# Mutating an antibody Fv against a UPF0235 protein

The target is UPF0235 protein SAMN05216574_11066, from Actinomycetes.

Target sequence: MRVTIRVRPGAGRTVVGGEHDGALVVRVAARAVDGKATDAALAAVAQAFGVRRSSVVLVTGATSRTKVVDVDGATPERLRALSAGE

Starting Fv, numbered sequentially along each chain: VH: QVQLVQSGAEVKKPGASVKVSCKASGYTIQRDAMHWVRQAPGQGLEWMGYIISFNGNTKYNEKFKGKATMTSDTSASTAYMELSSLRSDDTAVYYCARFGGPYSDHVYWGQGTTVTVSS VL: DIVMTQSPSTLSASVGDRVTITCKASQSILDDLAWYQQKPGKAPKLLISDADTLRSGVPSRFSGSGSGTEFTLTISSLQPDDFATYFCQQEITDAPTFGQGTKLEIK

Modelled complex:
């Protein structure tokens, strides 16, 4: 399933939930400007959908705050729950 | 460290097919999306589509559906794009590119493969 | 797919000039716009991501601005190395389309 995410620097913990302009919000800890921020965001997505990290592929947005990911094993129901802040 | 190395230039006759390869070095392409981009002589960049090597999932620009077929071989860290029923207006440079991937905040481009279709 | 439209198609300028290139998107792409530089026979080089974020190693005379549907690339004092073709690209979708390009030529 393709999921659009918006990565935001967070102030202490990684949280996946909520929606901004159709994108699932992914907050990551400090240092969100390096490849570590992208990897942290993908790991957080995997955890939020309950899939292995290897099931999350970044399709576009390596250098962008808005990213499109492919999440193998994600469901539309889980995406809706996460987007609603669950 | 990540590099995308493409196969060499090809000269083909109309009606033939060509298969361009893009080998990733410095990592394995297991969970990587590989994009293909065309540039006809003197023209701009056209996004053609991508393949995700893990599951074979593809997305094509509608313009290239039926013309291009994207495949991959994860064990060889190589993506392929085959163009069928070549015409002279398929003459272009074809790039593979990484606009996403889990290993860096960088965009990577192959060196390009020139395909020339002539009688 | 989101259509990206650049203007002008060709721009003639002299060393030292300030130049501006515009990119318009057919729908809002928020700030998810990249600018590339391409020289003949070479793959494109990423200059700017997220509309205004200068990539490491890119000279500070390059800057980007805009959001929504309209974006600009500005070179504050043109250098000989800057004569090239420039492309915008959106990455807000999984179909990352390009503008048609702007060729920057020496006057």
């Amino acid at each position: 399933m393709r999921v659009t995410i918006r990565v935001r620097p967070g102030a202490g913990r990684t949280v996946v939930g909520g929606e901004h302009d159709g994108a699932l919000v992914v907050r990551v800890a400090a240092r969100a400007v390096d490849g570590k921020a992208t990897d942290a965001a993908l790991a957080a997505v995997a955890q939020a959908f309950g899939v292995r990290r290897s099931s999350v592929v970044l399709v576009t947005g390596a250098t962008s705050r808005t990213k499109v990911v492919d999440v193998d094993g994600a469901t539309p129901e889980r995406l809706r729950a996460l987007s609603a802040g669950e | 460290q990540v590099q995308l190395v493409q196969s060499g230039a090809e000269v083909k006759k109309p009606g033939a097919s060509v298969k361009v390869s893009c080998k990733a070095s410095g990592y394995t392409i297991q969970r990587d999306a590989m994009h293909w981009v065309r540039q006809a002589p003197g023209q701009g960049l056209e996004w053609m589509g991508y393949i995700i090597s893990f599951n074979g999932n593809t997305k094509y620009n509608e313009k290239f559906k039926g013309k291009a077929t994207m495949t991959s071989d994860t064990s060889a860290s190589t993506a392929y794009m085959e163009l069928s029923s070549l015409r002279s207006d398929d003459t272009a440079v074809y790039y593979c590119a990484r606009f996403g991937g889990p290993y860096s905040d960088h965009v990577y481009w192959g060196q390009g493969t020139t395909v020339t279709v002539s009688s | 797919d989101i259509v990206m439209t650049q203007s002008p198609s060709t721009l003639s300028a002299s060393v030292g000039d300030r130049v501006t290139i515009t990119c318009k998107a057919s729908q809002s792409i928020l700030d998810d716009l990249a600018w590339y530089q391409q020289k003949p026979g070479k793959a494109p080089k990423l200059l700017i991501s997220d509309a205004d974020t200068l990539r490491s190693g890119v000279p500070s005379r390059f800057s980007g601005s805009g959001s929504g549907t309209e974006f600009t690339l500005t070179i504050s004092s043109l250098q000989p190395d800057d004569f090239a073709t420039y492309f915008c690209q959106q990455e807000i979708t999984d179909a990352p389309t390009f503008g048609q390009g702007t060729k920057l030529e020496i006057k």

All structures and binding effects described here come from computation, and none has been measured.

## The light chain beside target D21

The first mutant is L:L30→I (L: and H: mark the antibody's light and heavy chains, and target residues have no prefix). The original leucine, in CDR-L1, rests against target D21. Our model estimates that the mutation leaves binding about the same.

Isoleucine meets D21 too, which suggests that this contact accepts either branching pattern. The parent sequence, meaning the best design so far, keeps its leucine.

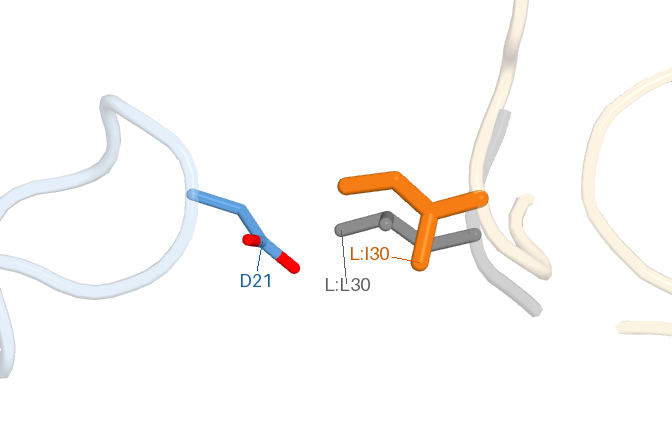
L:L30→I beside target D21, with the old side chain in gray, the new one in orange and the target in blue. Throughout, dashed lines are the polar contacts of just the one model drawn; the description keeps to bonds found in a majority of the models.

## Heavy-chain loops along target S54 to T63

H:H106→L replaces a CDR-H3 histidine that only grazes target A62 and T63. Given this mutation, the Fv is expected to bind far less well than the parent sequence.

The mutant cannot be placed reliably on the target, so there are no new contacts to inspect. Histidine's polar ring may help shape the loop in a way that leucine cannot.

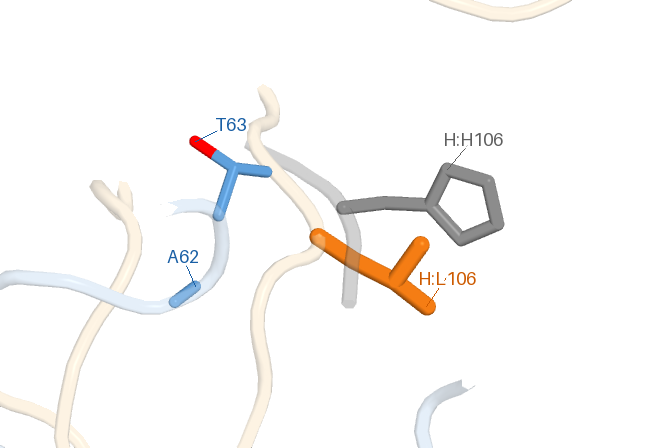
H:H106→L laid onto the parent sequence's pose, near target A62 and T63.

In CDR-H2, H:F54→K swaps out a phenylalanine that makes marginal contact with target D72. For binding, the prediction is strongly favorable, and this mutant becomes the parent sequence.

The lysine lies against target S54, while neighboring H:N55 gains a hydrogen bond to D72. A flexible, positive side chain plausibly suits this polar patch, with its nearby aspartates, better than a hydrophobic ring does. The lysine itself shows no salt bridge, however.

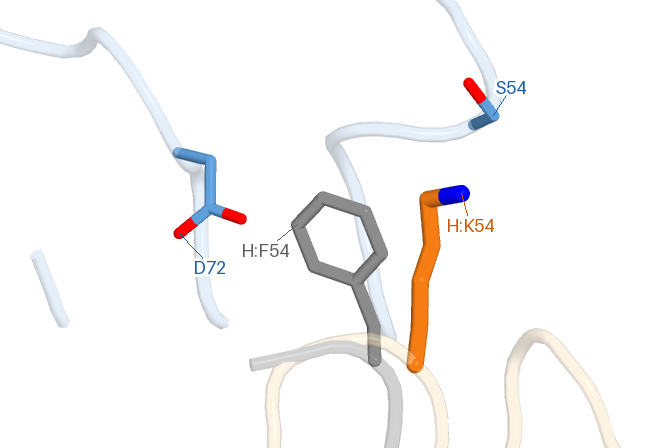
H:F54→K with target S54 and D72.

H:G101→D adds an acidic side chain to CDR-H3, where the glycine's backbone hydrogen-bonds to that of target L58. The predicted effect on binding is neutral, so glycine stays.

The aspartate only brushes L58 and A62. H:Y103 gains contact with target D39, but H:D105 loses its hydrogen bonds to T38 and the G35 backbone. The gains and losses may simply cancel.

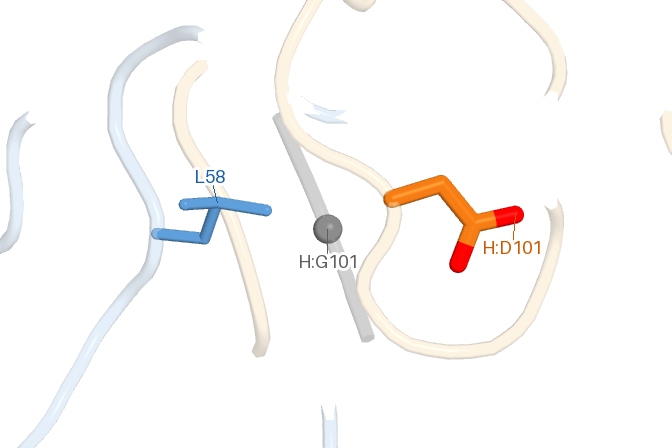
H:G101→D next to target L58.

H:I52→W enlarges a CDR-H2 residue that sits against target V57 and D70, both in strands. Our model estimates that the mutation sharply weakens binding.

No dependable bound arrangement emerges for this mutant. A likely explanation is that tryptophan's broad, rigid ring system cannot fit the space that isoleucine occupies.

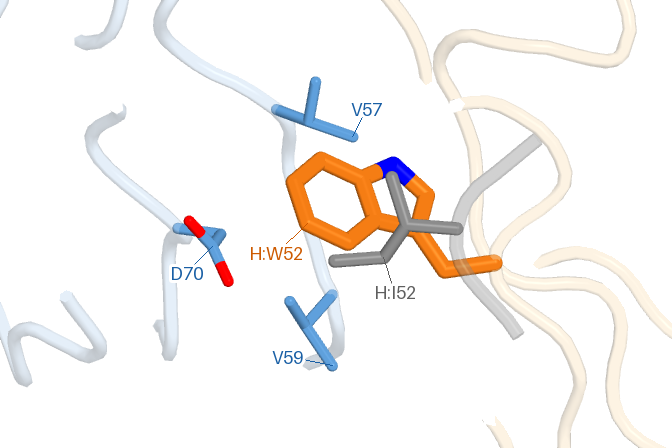
H:I52→W with target V57, V59 and D70.

## Both chains at the target's V57 to T60 strand

L:P96→L changes a CDR-L3 proline that leans on target T60. With leucine there, the mutant is expected to surpass the parent sequence in binding, and the mutation is carried forward.

Leucine keeps the T60 contact while the surroundings adjust. H:I52 reaches target V59, and L:D32 gains a salt bridge to R6 and hydrogen bonding to T66. Hydrogen bonds from L:E91 to S64 and from the L:T93 backbone to T60 disappear. Replacing the rigid proline with a larger hydrophobic residue may let both chains settle more snugly.

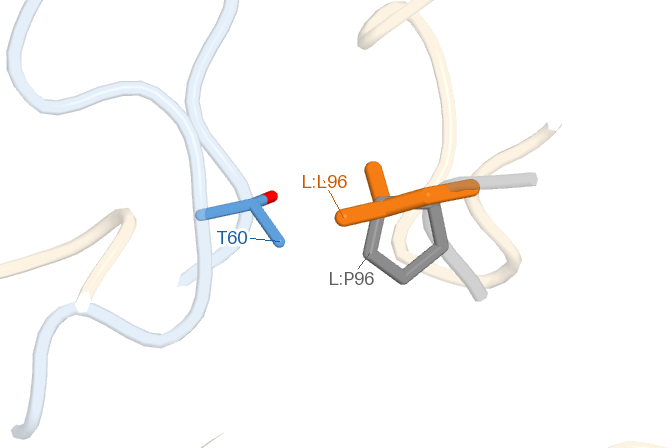
L:P96→L against target T60.

H:Q30→T shortens a CDR-H1 residue that has no consistent contact with the target. For binding, the prediction is essentially no effect.

Threonine just reaches target V57, and H:D105 picks up a contact with D34. The position seems too peripheral for this exchange of polar residues to matter, and glutamine stays.

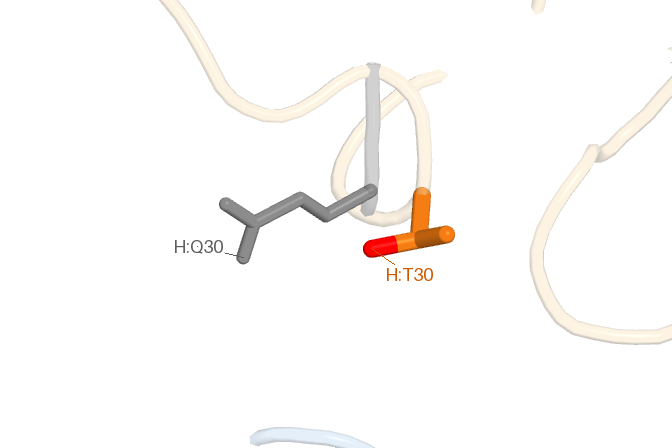
H:Q30→T, with no target residue close enough to draw.

## CDR-H3 and CDR-H2 around target T38 and V57

H:D105→E lengthens the CDR-H3 aspartate that hydrogen-bonds to T38, in a target helix. The computed effect on binding is neutral.

Glutamate instead lies against target G35 and hydrogen-bonds to its backbone, while H:Y103 meets D39. The longer acid appears to exchange one polar partner for another of similar value. The parent sequence is unchanged.

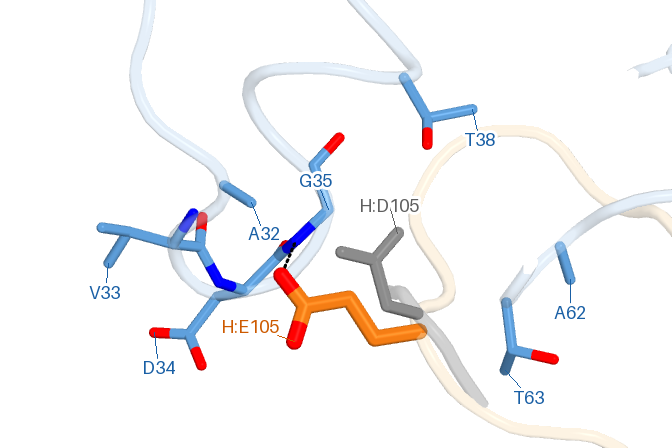
H:D105→E among target residues including D34, G35, T38, A62 and T63.

H:I52→V trims a carbon from the isoleucine, which now touches target V57, V59 and D70. Our model estimates that binding hardly changes, so isoleucine remains.

Valine holds on to V57 and D70 but gives up V59, and H:N57 gains a hydrogen bond to D70. Together with the tryptophan result, this suggests a site that tolerates a little less bulk but not a lot more.

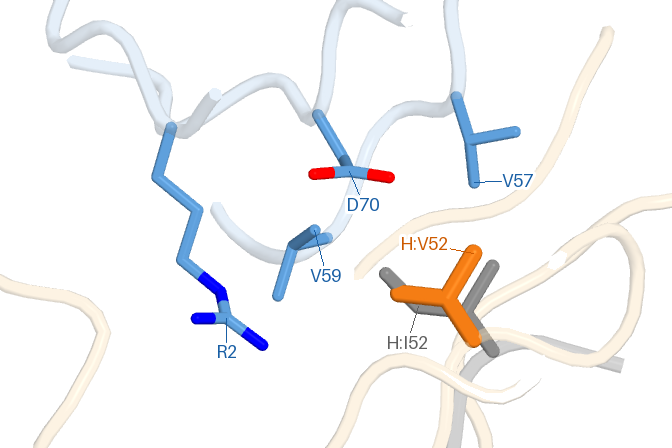
H:I52→V with target R2, V57, V59 and D70.

H:G101→D comes up again, now in a parent sequence carrying L:L96, where the glycine only skims target T38 and L58. Given the mutation in this setting, the Fv is expected to bind better, and it becomes the new parent sequence.

As before, aspartate lightly touches L58 and A62, and H:Y103 gains contact with D39. This time, though, the glycine's hydrogen bond to L58 and that of H:D105 to G35 are already absent, so the same gain may come at a lower cost. A mutation's predicted value can depend on a residue in the other chain.

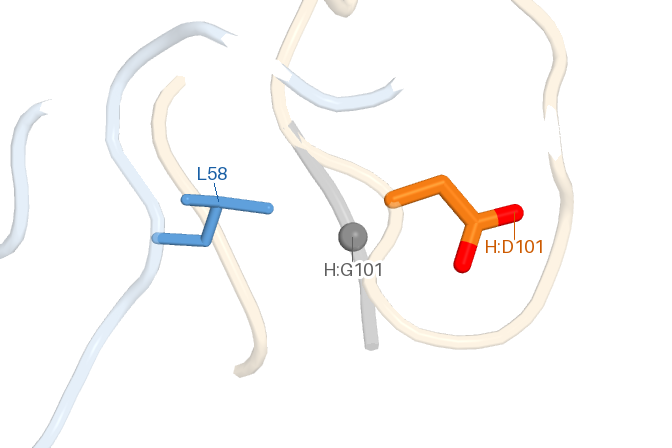
H:G101→D near target L58.

## CDR-H1 and CDR-H3 over target V57 to T63

H:D32→A removes the carboxylate from a CDR-H1 residue that sits just within reach of target V57 and L58. The binding prediction is strongly unfavorable.

Alanine makes the same faint contacts, but others vanish: H:I52 leaves V59, and L:D32 and L:E91 lose hydrogen bonds to the backbones of T66 and G61, respectively. Such scattered losses suggest that the aspartate helps position the loops, though its own target contacts do not show how.

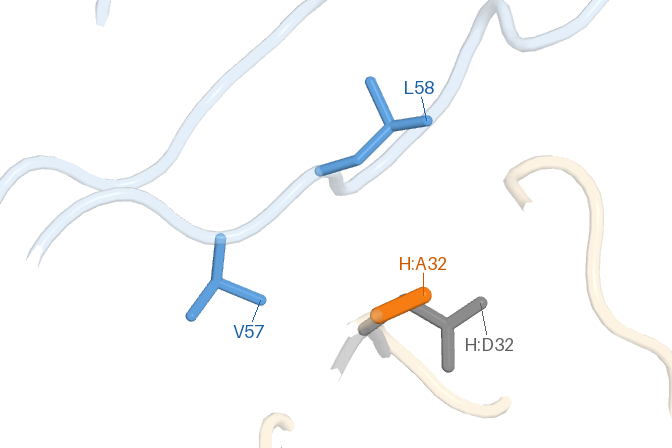
H:D32→A beside target V57 and L58.

H:D105→Y puts an aromatic ring in place of an aspartate that, in the current parent sequence, only grazes target A62 and T63. The modelled effect on binding is neutral, and the mutation is not kept.

Tyrosine settles against T63, while L:E91 loses its hydrogen bond to the G61 backbone. Since both glutamate and tyrosine are tolerated, this position seems undemanding about size and charge.

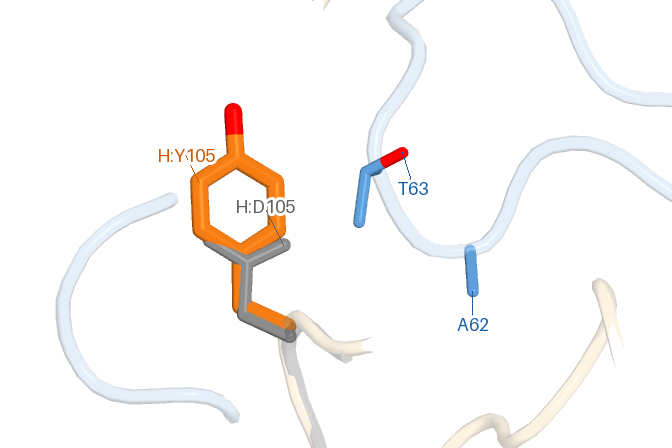
H:D105→Y with target A62 and T63.

H:G100→I introduces a branched side chain at a CDR-H3 glycine in light contact with target L58, V59 and A62. Our model estimates that this greatly diminishes binding.

Isoleucine finds no lasting target contact. Next door, H:F99 loses its backbone hydrogen bonds to G61 and A62, and L:S49 loses its bond to the T63 backbone. Glycine's small size or conformational freedom probably lets the antibody and target backbones come close enough to pair.

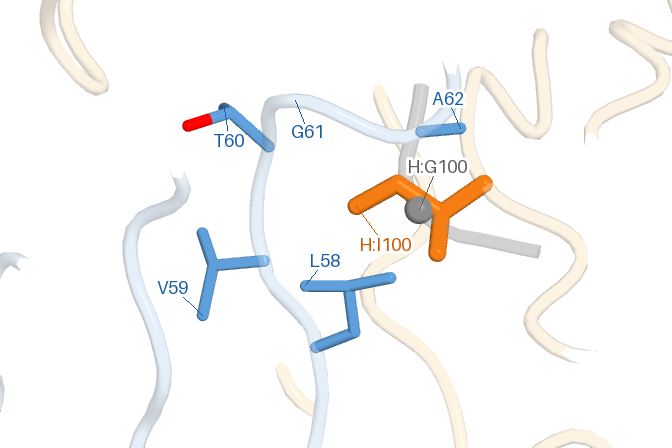
H:G100→I alongside target L58 through A62.

H:D32→F places a large hydrophobic residue where the aspartate brushes target V57 and L58. With this mutation, binding is expected to fall far short of the parent sequence's.

The ring does press on L58, and H:P102 reaches D39. However, H:R31 ends up near the like-charged target R53, H:I52 leaves V59, and both H:F99 and L:E91 lose hydrogen bonds to G61. Small and large nonpolar replacements both fare badly, which points to a need for aspartate's charge or hydrogen bonding.

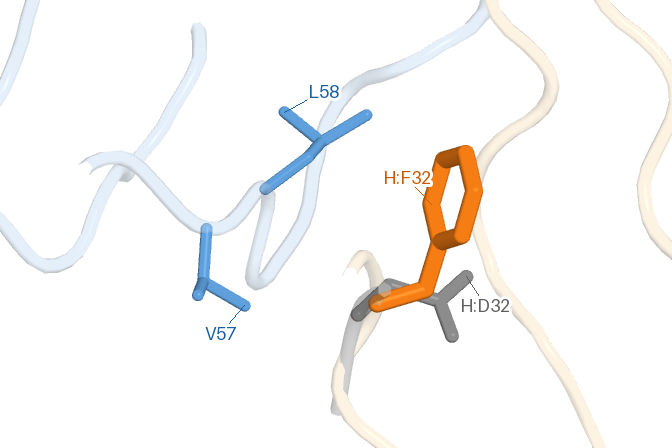
H:D32→F beside target V57 and L58.

## Around the target's T63 loop and R6

L:R55→S shortens a CDR-L2 arginine that lies against target T63. For binding, the computed result is unfavorable.

Serine makes no stable target contact, and a new contact between H:P102 and L58 apparently does not compensate. The arginine had no salt bridge to the target, so its reach may be what counts.

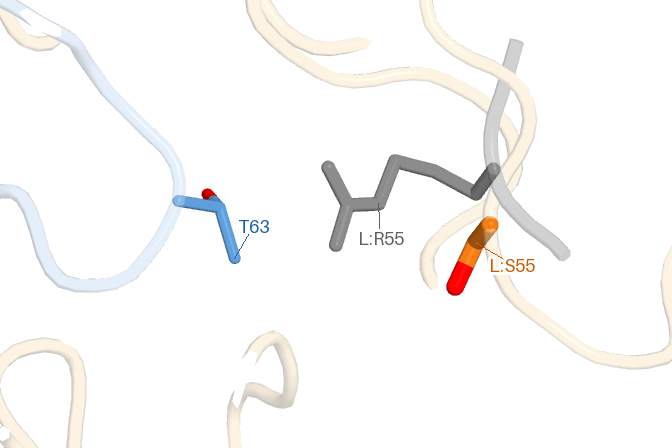
L:R55→S near target T63.

L:L30→I returns in the current parent sequence, where leucine still rests on target D21. The predicted effect on binding is again neutral, and leucine stays.

Isoleucine preserves the D21 contact. The two similarly sized side chains look interchangeable in both backgrounds.

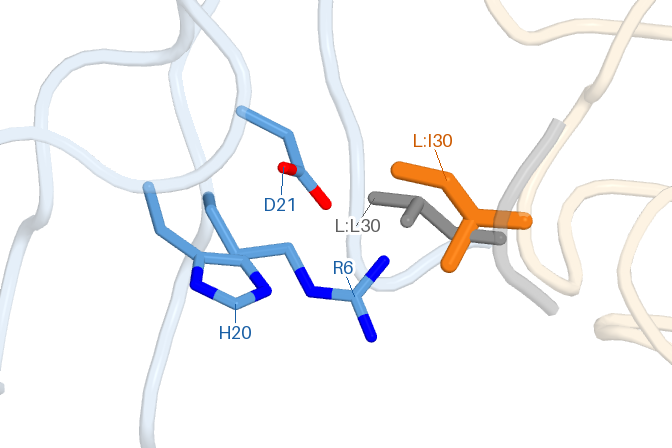
L:L30→I with target R6, H20 and D21.

L:D31→S removes the charge from a CDR-L1 aspartate that forms salt bridges with target R6 and R65. Our model estimates that binding stays about level, so the parent sequence stands.

Serine only grazes R6. In addition, L:L30 leaves D21, L:L46 leaves T63, and L:S49 loses its hydrogen bond to the T63 backbone. These losses do not explain the neutral result, although L:D32 and L:D50 may offer the two arginines enough negative charge on their own.

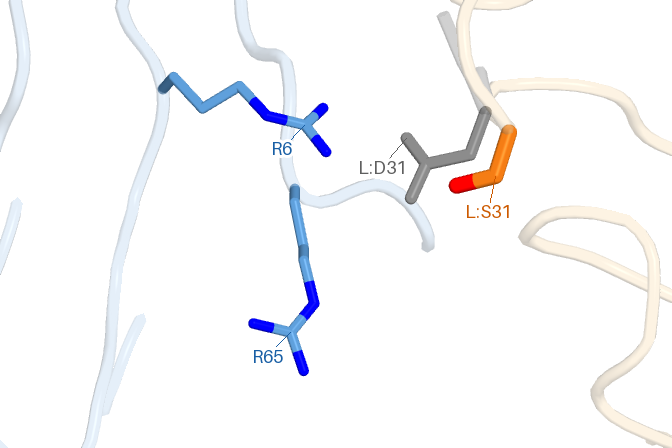
L:D31→S with target R6 and R65.

H:V107→S puts a small polar residue in place of a CDR-H3 valine that makes slight contact with target T63. Given this mutation, the Fv is expected to bind less well than the parent sequence.

Serine has no persistent contact with the target. So little direct contact is lost that valine may matter mostly as hydrophobic support for the base of the loop.

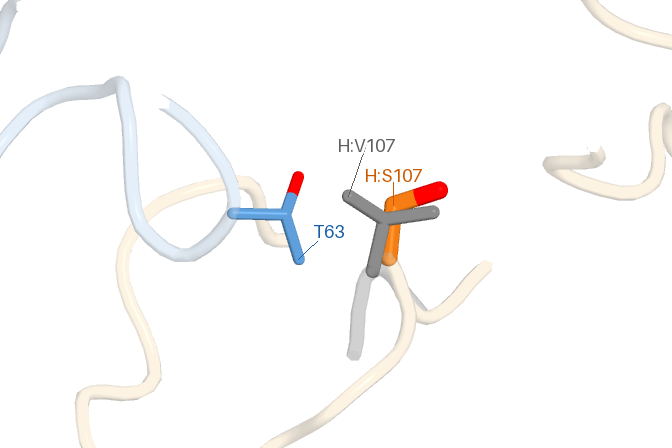
H:V107→S near target T63.

## The whole interface

The best design carries H:F54→K/H:G101→D/L:P96→L. It is predicted to bind far better than the starting Fv, and its interface is modelled with confidence.

Its sequence: VH: QVQLVQSGAEVKKPGASVKVSCKASGYTIQRDAMHWVRQAPGQGLEWMGYIISKNGNTKYNEKFKGKATMTSDTSASTAYMELSSLRSDDTAVYYCARFGDPYSDHVYWGQGTTVTVSS VL: DIVMTQSPSTLSASVGDRVTITCKASQSILDDLAWYQQKPGKAPKLLISDADTLRSGVPSRFSGSGSGTEFTLTISSLQPDDFATYFCQQEITDALTFGQGTKLEIK

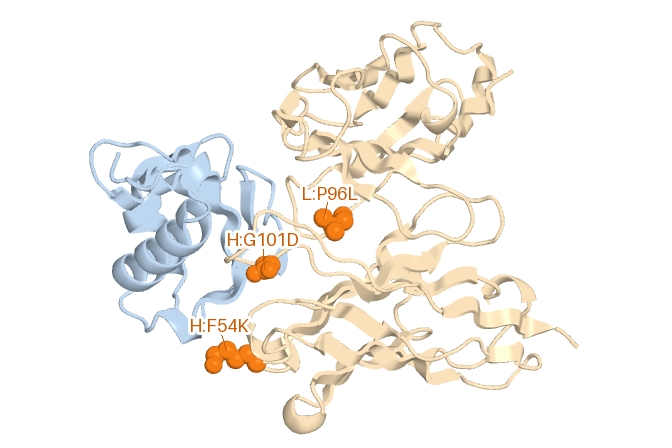
The whole complex, with the target in pale blue, the Fv in pale orange and the side chains that differ from the start as orange spheres.

The predictions favor a binder that fits closely along the target's V57 to T60 strand and the loop that follows. H:A33, H:Y50 and a moderately sized aliphatic residue at H:52 cover V59, H:H35 hydrogen-bonds to its backbone, and leucine is preferred over proline at L:96, against T60. The H:F99 backbone pairs with G61 and A62, apparently helped by glycine at H:100, while the long side chain of L:R55 reaches T63.

Around that center, the preferred surface is polar. Lysine is favored over phenylalanine at H:54, and aspartate over glycine at H:101 once L:L96 is present. The acidic L:D32, L:D50 and L:D94 pair with target R6, R65 and R2, respectively, though no mutant tests them directly. H:30, H:105, L:30 and L:31 tolerate the replacements tried.

The predictions argue against a large increase in bulk at H:52 or H:100, and against serine at L:55. They also favor keeping H:D32, H:H106 and H:V107, which hardly contact the target but may hold the loops in the shape it needs.